Q: The target is a succinylglutamate desuccinylase/aspartoacylase catalytic domain-containing protein from Eubacteriales.

Target sequence: MEHTPLETSFTIMESGVPGNTILVVGGIHGDETSGWRAADKLKKVKPKTGTLIVLSPANAPGSRKGERNVELYRDLNRSFPGGKKRDLTDELAASIYQKIIEYSPVLVIDLHEASREGDRRDFLGNSLIITDSENIDGLIFDLLLESQDGSLNTSAPFTCYNGTPKGSLNRTVTETLGIPAITVEVSQEDEPDMRIRNHLAVVHRILKFYSME

Starting minibinder: EEEEDEEFIKLLIKIVEEIIEYLEEEIEEDEDSERSPSNRWLLRLIKYQFFYLKEIMADGDKESNSKRYKVLYRILIQLIEQRRRNDDDANQ

Modelled complex:
């Protein structure tokens, strides 16, 4: 993996102080550019404790072209844990999944964008999306509260949804590894720079919750 | 006025207590349904809101209490509306 396109995507920022490991993922969908642009900015962050790991872009071919899927193949966020088929999407999913096992983060944060092009009942921005996991309830409540009272400093309040698709990164790491995950869906109705700002506001607040800032 | 806000907060606490009891009964009656994990998650977040509401009532800072209850009310409405949307989608 060290000499594959995926190798250049993982950046590890160690504090030198014992603590938690958090993984931030951007660019699973290449057309959701604020996700990997925000994740790229996080590569310059040195945590106070523990380790911050950034995978960005997760879908490098799609992100380079601004495309949702891996080079017109399948949706990466329907392909986890991978290893069942021998196409590029399946191999990429398997590689990411194995790295998550290796790193054993206490939380995975996955940065996405939401649009209204789907069913209006399915519009997800701005939101935090989880698979049921008890150990992050307090964090989710803090994020919702602070997005509503203005102290999170996002462009608009966030809501929360419990429910992730089969084969998504979020559902897979939670159900198969017991690792909680938060998918951050920022609204494509915001300007691109604001989408990046909203991602960063959420991530930095999460790092604070874990004493990493 | 501030007294009307305080009466609304007391009413909201009672409403939240009723929602908690309803969800607990629903979970107990149907532990194996596909809806039980979603109901357990919703119950946990509403309980966090409930404890925060009670702290507001105990806190003497009158100016922040008015704004805090409005925020908590909005969060409660979001969580309830999300539950209704999931119910509708599941029945389709």

All structures and outcomes here are computed predictions, so experiments could tell a different story.

What happens with the binder replacements I75→A, Q82→M and R85→N?

A: This mutant ranks far lower than the start. In the binder's third helix, I75 originally rests against target L145 and Q148, and Q82 against target Y161, which loop residue R85 also grazes. Alanine would give up much of isoleucine's nonpolar surface, but the mutant has no reliable predicted placement, so the cause is uncertain.

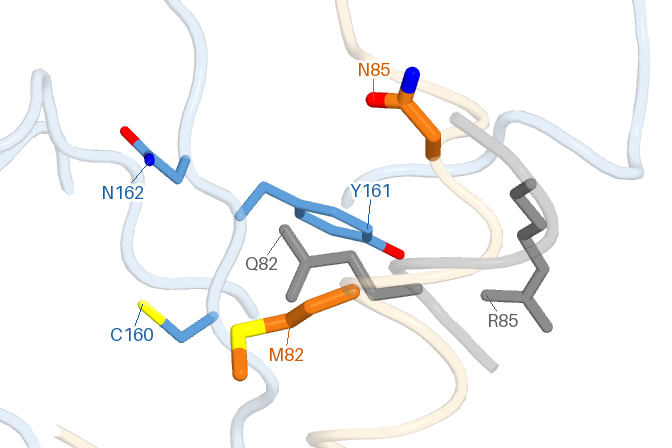
Q82→M and R85→N near target C160, Y161 and N162, with old side chains gray, new ones orange and target residues blue. Each close-up shows one of several predicted models, with close polar atoms joined by dashes; the discussion ignores those that don't recur across predictions.

Q: What about L45→Q, R68→K, V71→A and Q82→E?

A: Together they rank higher and become the running best. In the binder's second helix, Q45 trades leucine's contacts with target D137 and I140 for a hydrogen bond to the D137 backbone. In the third, A71 still meets target Q148 and D149, E82 still meets target Y161, and position 68 has no lasting contact either way. Binder R44 also gains a salt bridge to target E134. The new polar bonds may help, though no replacement is tested alone.

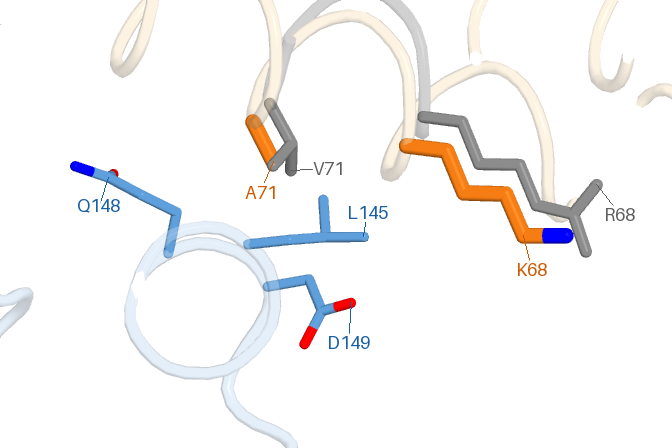
Binder V71→A and R68→K with target L145, Q148 and D149.

Q: From there, how do W41→Q, E82→W and Q92→Y fare?

A: They are predicted to be very damaging. Binder W41, in the second helix, lies against target I130, D132, C160 and N162. The mutant sits differently, with Q41 hydrogen-bonding to target T159 and W82 losing the contact with target Y161. Binder position 92, at the tail's tip, stays unengaged. Removing the broad ring at 41 plausibly costs an anchor.

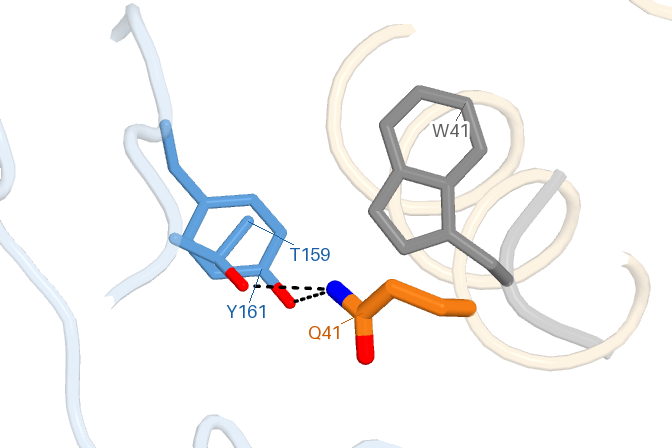
W41→Q with target T159 and Y161, the old binder overlaid on the new pose.

Q: And Q45→E, R74→H, E82→D and R85→Y?

A: That combination ranks lower. Binder E45 touches target F141 instead of bonding to the D137 backbone, and its negative charge may suit that acidic neighbourhood poorly. H74 keeps arginine's contact with target Q148, while D82 and the backbone of Y85 add hydrogen bonds to target T159 and R121, respectively. Against those gains, binder R44 loses its bridge to target E134, and binder Q78 its hydrogen bond to target Q148.

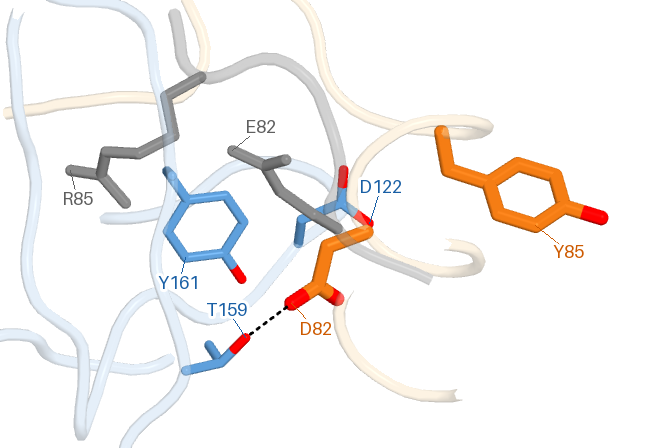
R85→Y and E82→D with target D122, T159 and Y161, the old binder overlaid on the new pose.

Q: What do R44→F, L72→N and E82→D do?

A: The mutant ranks far lower, and its position on the target is uncertain. In the running best, R44 reaches from the second helix to pair with target D132, E134 and D137, while L72 nestles against target F141 and L145. Phenylalanine cannot form salt bridges and asparagine is a poor partner for a greasy patch, so either could contribute.

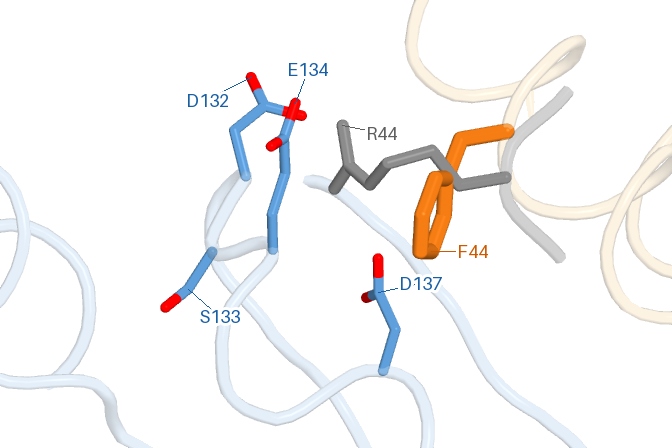
R44→F beside target D132, S133, E134 and D137.

Q: How about Q45→K, E82→G and D87→A?

A: These are predicted to be damaging. Binder K45 swaps the backbone hydrogen bond for a salt bridge with target D137, but binder R44 loses its bridge to target E134. With no side chain, G82 only grazes target Y161, and the formerly unengaged binder position 87 just brushes target Y161 and G163. The new charge pair apparently does not repay the losses.

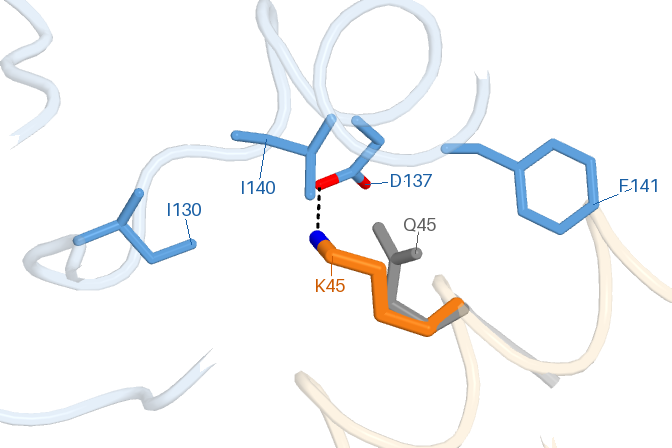
Q45→K among target I130, D137, I140 and F141.

Q: What follows from Y52→E, D89→E and A90→Y?

A: This mutant ranks much lower. Binder Y52, in the second helix, covers target F141 and L145, whereas glutamate reaches only F141. Tail positions 89 and 90 have no persistent contact before or after. That makes a charge in place of a ring, beside nonpolar target residues, the likeliest problem.

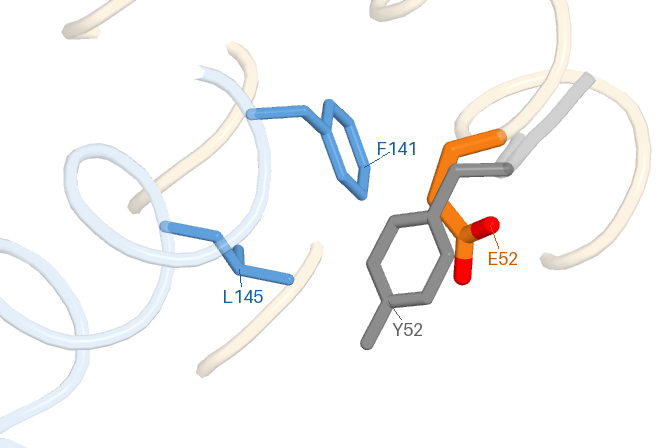
Y52→E next to target F141 and L145.

Q: Suppose the replacements are W41→Y, R44→H, Y48→T and Q49→N?

A: The set is predicted to be severely damaging, with no dependable bound arrangement. All shrink side chains along the binder's second helix. At stake are W41's contacts around target I130, R44's salt bridges, Y48's contacts with target D137, G138 and F141, and Q49's light touch on F141. Their effects cannot be separated.

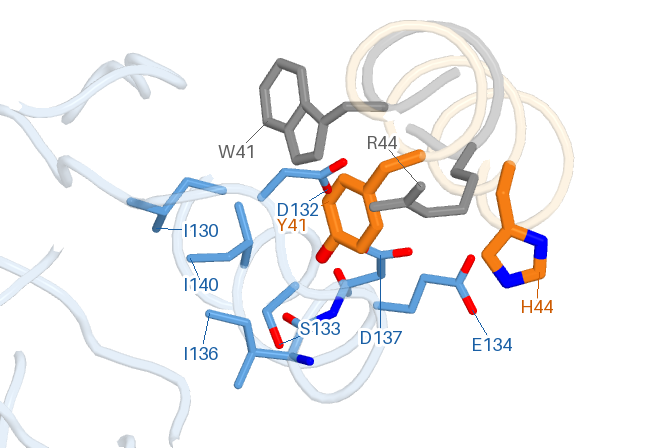
W41→Y and R44→H near target I130, D132, E134 and D137, the mutant overlaid on the earlier pose.

Q: Where do R44→Y, R74→I and D89→E land?

A: They rank far lower, again without a trustworthy placement. Binder R74 had leaned on target Q148, and binder D89 had no stable partner. Tyrosine, like phenylalanine, offers no positive charge to target D132, E134 and D137, which adds to the suspicion that this patch needs the arginine.

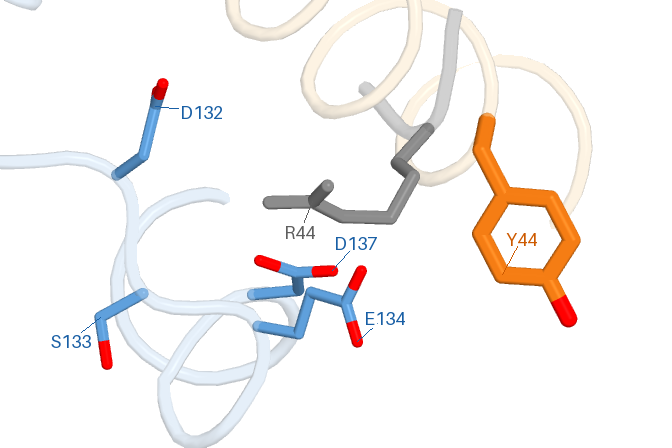
R44→Y with target D132, S133, E134 and D137.

Q: What about Y48→L, E82→D and D89→P?

A: These are predicted to be advantageous, and all enter the running best. Binder L48 keeps tyrosine's contacts with target D137 and F141 but drops its hydrogen bond to the G138 backbone. The shorter D82 stays against target Y161 and hydrogen-bonds to T159. In the binder's tail, P89 gains a backbone hydrogen bond to target R78, while R85 and N91 bond to the backbones of target F123 and D122, respectively. Proline's rigidity may help settle the tail, although the gain belongs to the whole set.

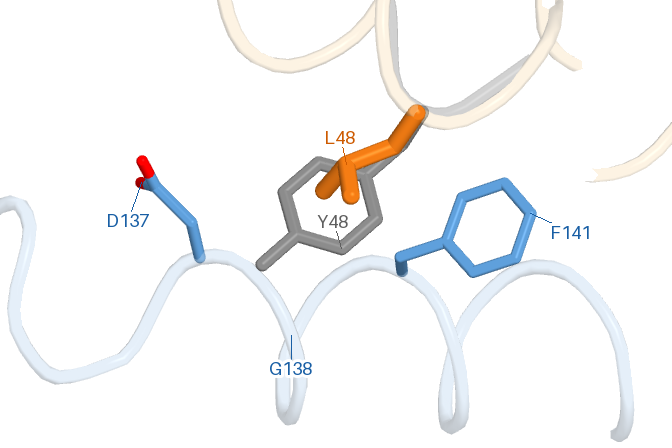
Y48→L beside target D137, G138 and F141.

Q: On that design, what do F8→K, W41→F and R74→Q give?

A: The mutant ranks higher and takes over as the running best. Binder F41 retains tryptophan's contacts with target I130, C160 and N162, though not D132, suggesting that a smaller ring suffices. Q74 still touches target Q148 but lacks the hydrogen bonds arginine made there, and position 8, in the binder's first helix, has no regular contact either way. Binder R44 also loses its bridge to target E134, so the contacts do not readily explain the gain.

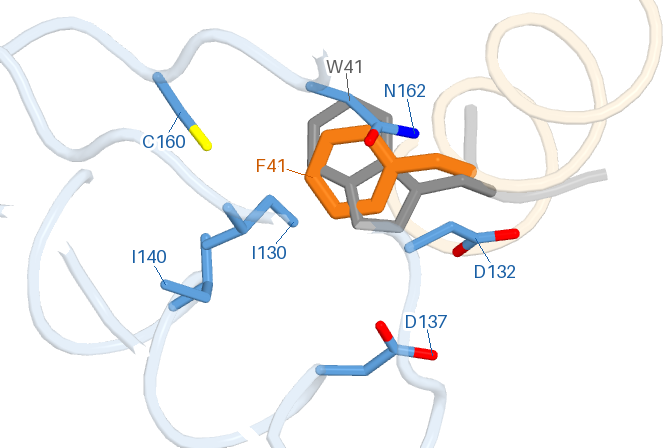
W41→F among target I130, D132, C160 and N162.

Q: How do Q49→V, N86→A, P89→N and N91→T compare?

A: They rank lower. Binder V49 preserves the contact with target F141, but the tail loosens. A86 no longer brushes target D122, and N89 keeps target L124 while losing D122 and the bond to target R78. T91 merely skims the surface where asparagine fitted against target A114, S115 and L124 and bonded to the S115 backbone. Binder Y52 and L72 also slip off target L145, so the cost may extend beyond the tail.

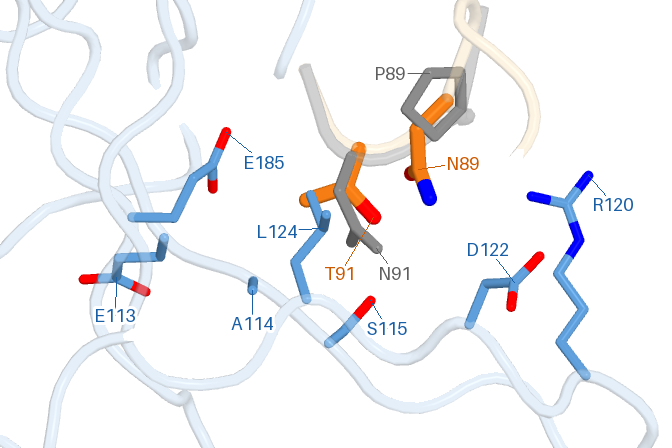
N91→T and P89→N near target A114, S115, D122 and L124.

Q: And S38→Y, A58→K and D82→E?

A: This trio is predicted to be damaging. In the binder's second helix, Y38 meets target N162 more fully than serine does, and position 58 stays uninvolved. E82, like aspartate, lies against target Y161. These contacts explain little, but elsewhere binder L72 leaves target F141, and binder D88 loses both target P165 and a salt bridge to target R78, which may matter.

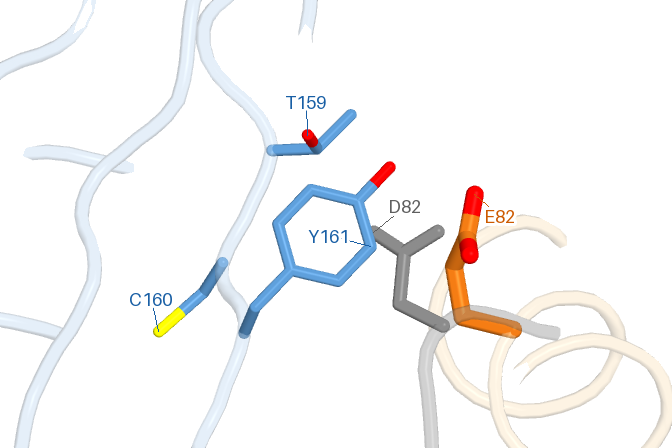
D82→E with target T159, C160 and Y161.

Q: What if S38→Y comes with E34→K and Q49→M?

A: That is predicted to be tolerated, ranking about level, and the running best stays unchanged. Binder Y38 again rests on target N162, M49 has a fainter contact with target F141 than glutamine, and loop position 34 remains unengaged. Binder N86 gains a hydrogen bond to the target N162 backbone, while A90 and N91 lose theirs to target R68 and S115. Gains and losses may simply cancel.

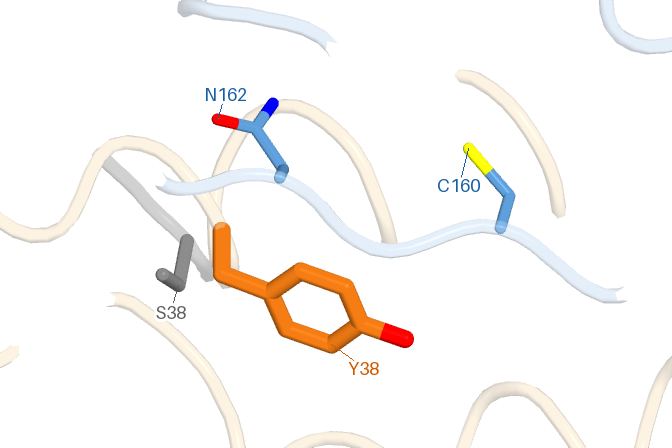
S38→Y beside target C160 and N162.

Q: How does a mutant with F41→Q, A71→L and R85→K do?

A: It ranks far lower and cannot be placed with confidence. Glutamine again removes the ring that lies on target I130, C160 and N162. Leucine might also crowd target Q148 and D149, where alanine fits, and lysine might not reproduce arginine's hydrogen bond to the target F123 backbone. Both mutants with Q41 fare very poorly, though neither isolates it.

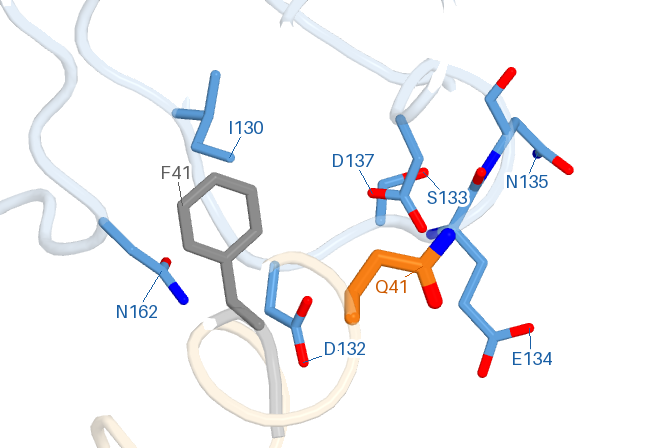
F41→Q near target I130, D132 and N162, the mutant overlaid on the earlier pose.

Q: What is the effect of R44→A, R85→E, P89→A and Q92→H?

A: They are predicted to be highly damaging, and no reliable complex emerges. A44 cannot keep the salt bridges to target D132 and D137, and E85 reverses a charge beside target F123 and Y161. The others alter the binder's tail, where P89 bonded to target R78, and Q92 bonded to target R68, R78 and G163 while touching P165. Helix and tail may both suffer.

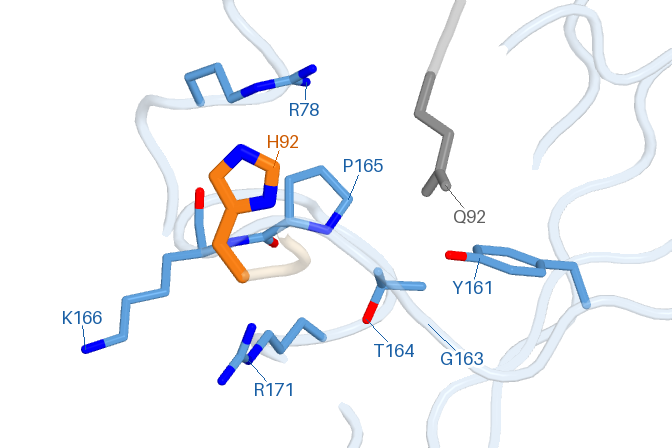
Q92→H near target R78, G163 and P165, the mutant overlaid on the earlier pose.

Q: What about Q45→M, P89→R, A90→D and Q92→E?

A: This mutant ranks lower. Binder M45 touches target D137 without glutamine's hydrogen bond. In the tail, R89 only brushes target Y161 and G163, and D90 and E92 find no stable partners, so the backbone bonds to target R68 and R78 disappear. Binder R44 regains its bridge to target E134, but the tail's release seems to outweigh that.

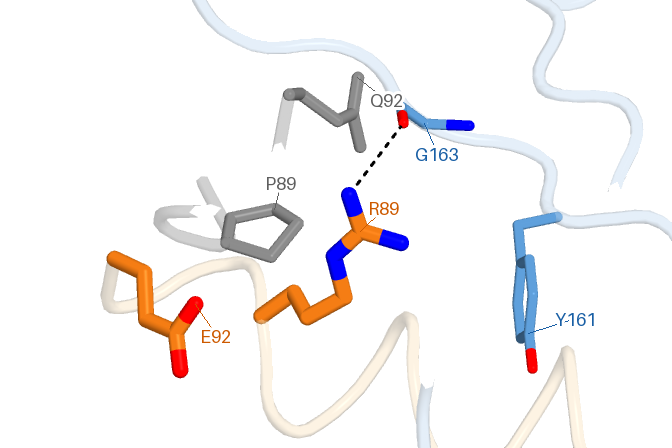
Q92→E and P89→R with target Y161 and G163, the old binder overlaid on the new pose.

Q: Which design is best overall?

A: It is the one carrying F8→K, W41→F, L45→Q, Y48→L, R68→K, V71→A, R74→Q, Q82→D and D89→P. It ranks far higher than the start, and its interface is predicted with confidence.

Its sequence: EEEEDEEKIKLLIKIVEEIIEYLEEEIEEDEDSERSPSNRFLLRQIKLQFFYLKEIMADGDKESNSKKYKALYQILIQLIEDRRRNDDPANQ

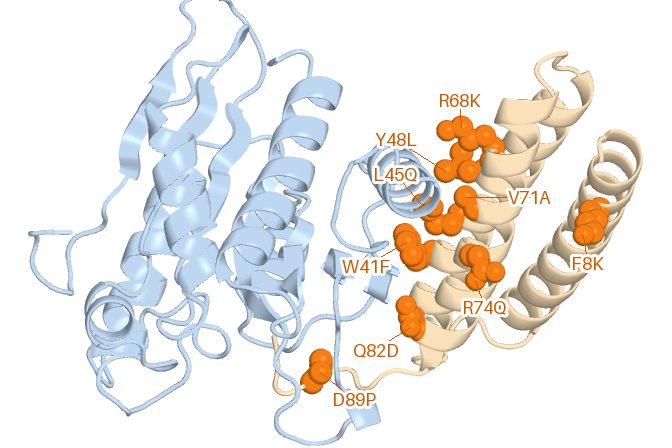
The whole final complex, with the target pale blue, the binder pale orange and side chains that differ from the start as orange spheres.

Q: What does this target want from a binder?

A: In the binder's second helix, the predictions favor a nonpolar ring at 41 against target I130, C160 and N162, arginine at 44 for target D132 and D137, and glutamine at 45 for the D137 backbone. They also favor hydrophobic cover over target F141 and L145, supplied by binder L48, Y52, L72 and I75. Along the third helix, the best design puts K68 and a small A71 beside target D149, and D82 against target Y161. Its tail, from R85 to Q92, adds polar bonds, with D88 pairing with target R78, proline at 89, and N91 fitted against target S115.

Since replacements always come in groups, these preferences are inferences. The predictions argue against glutamine at binder position 41, losing the positive charge at 44, putting polar or tiny side chains at 52, 72 or 75, and tail changes that give up the bonds to target R68, R78 and S115.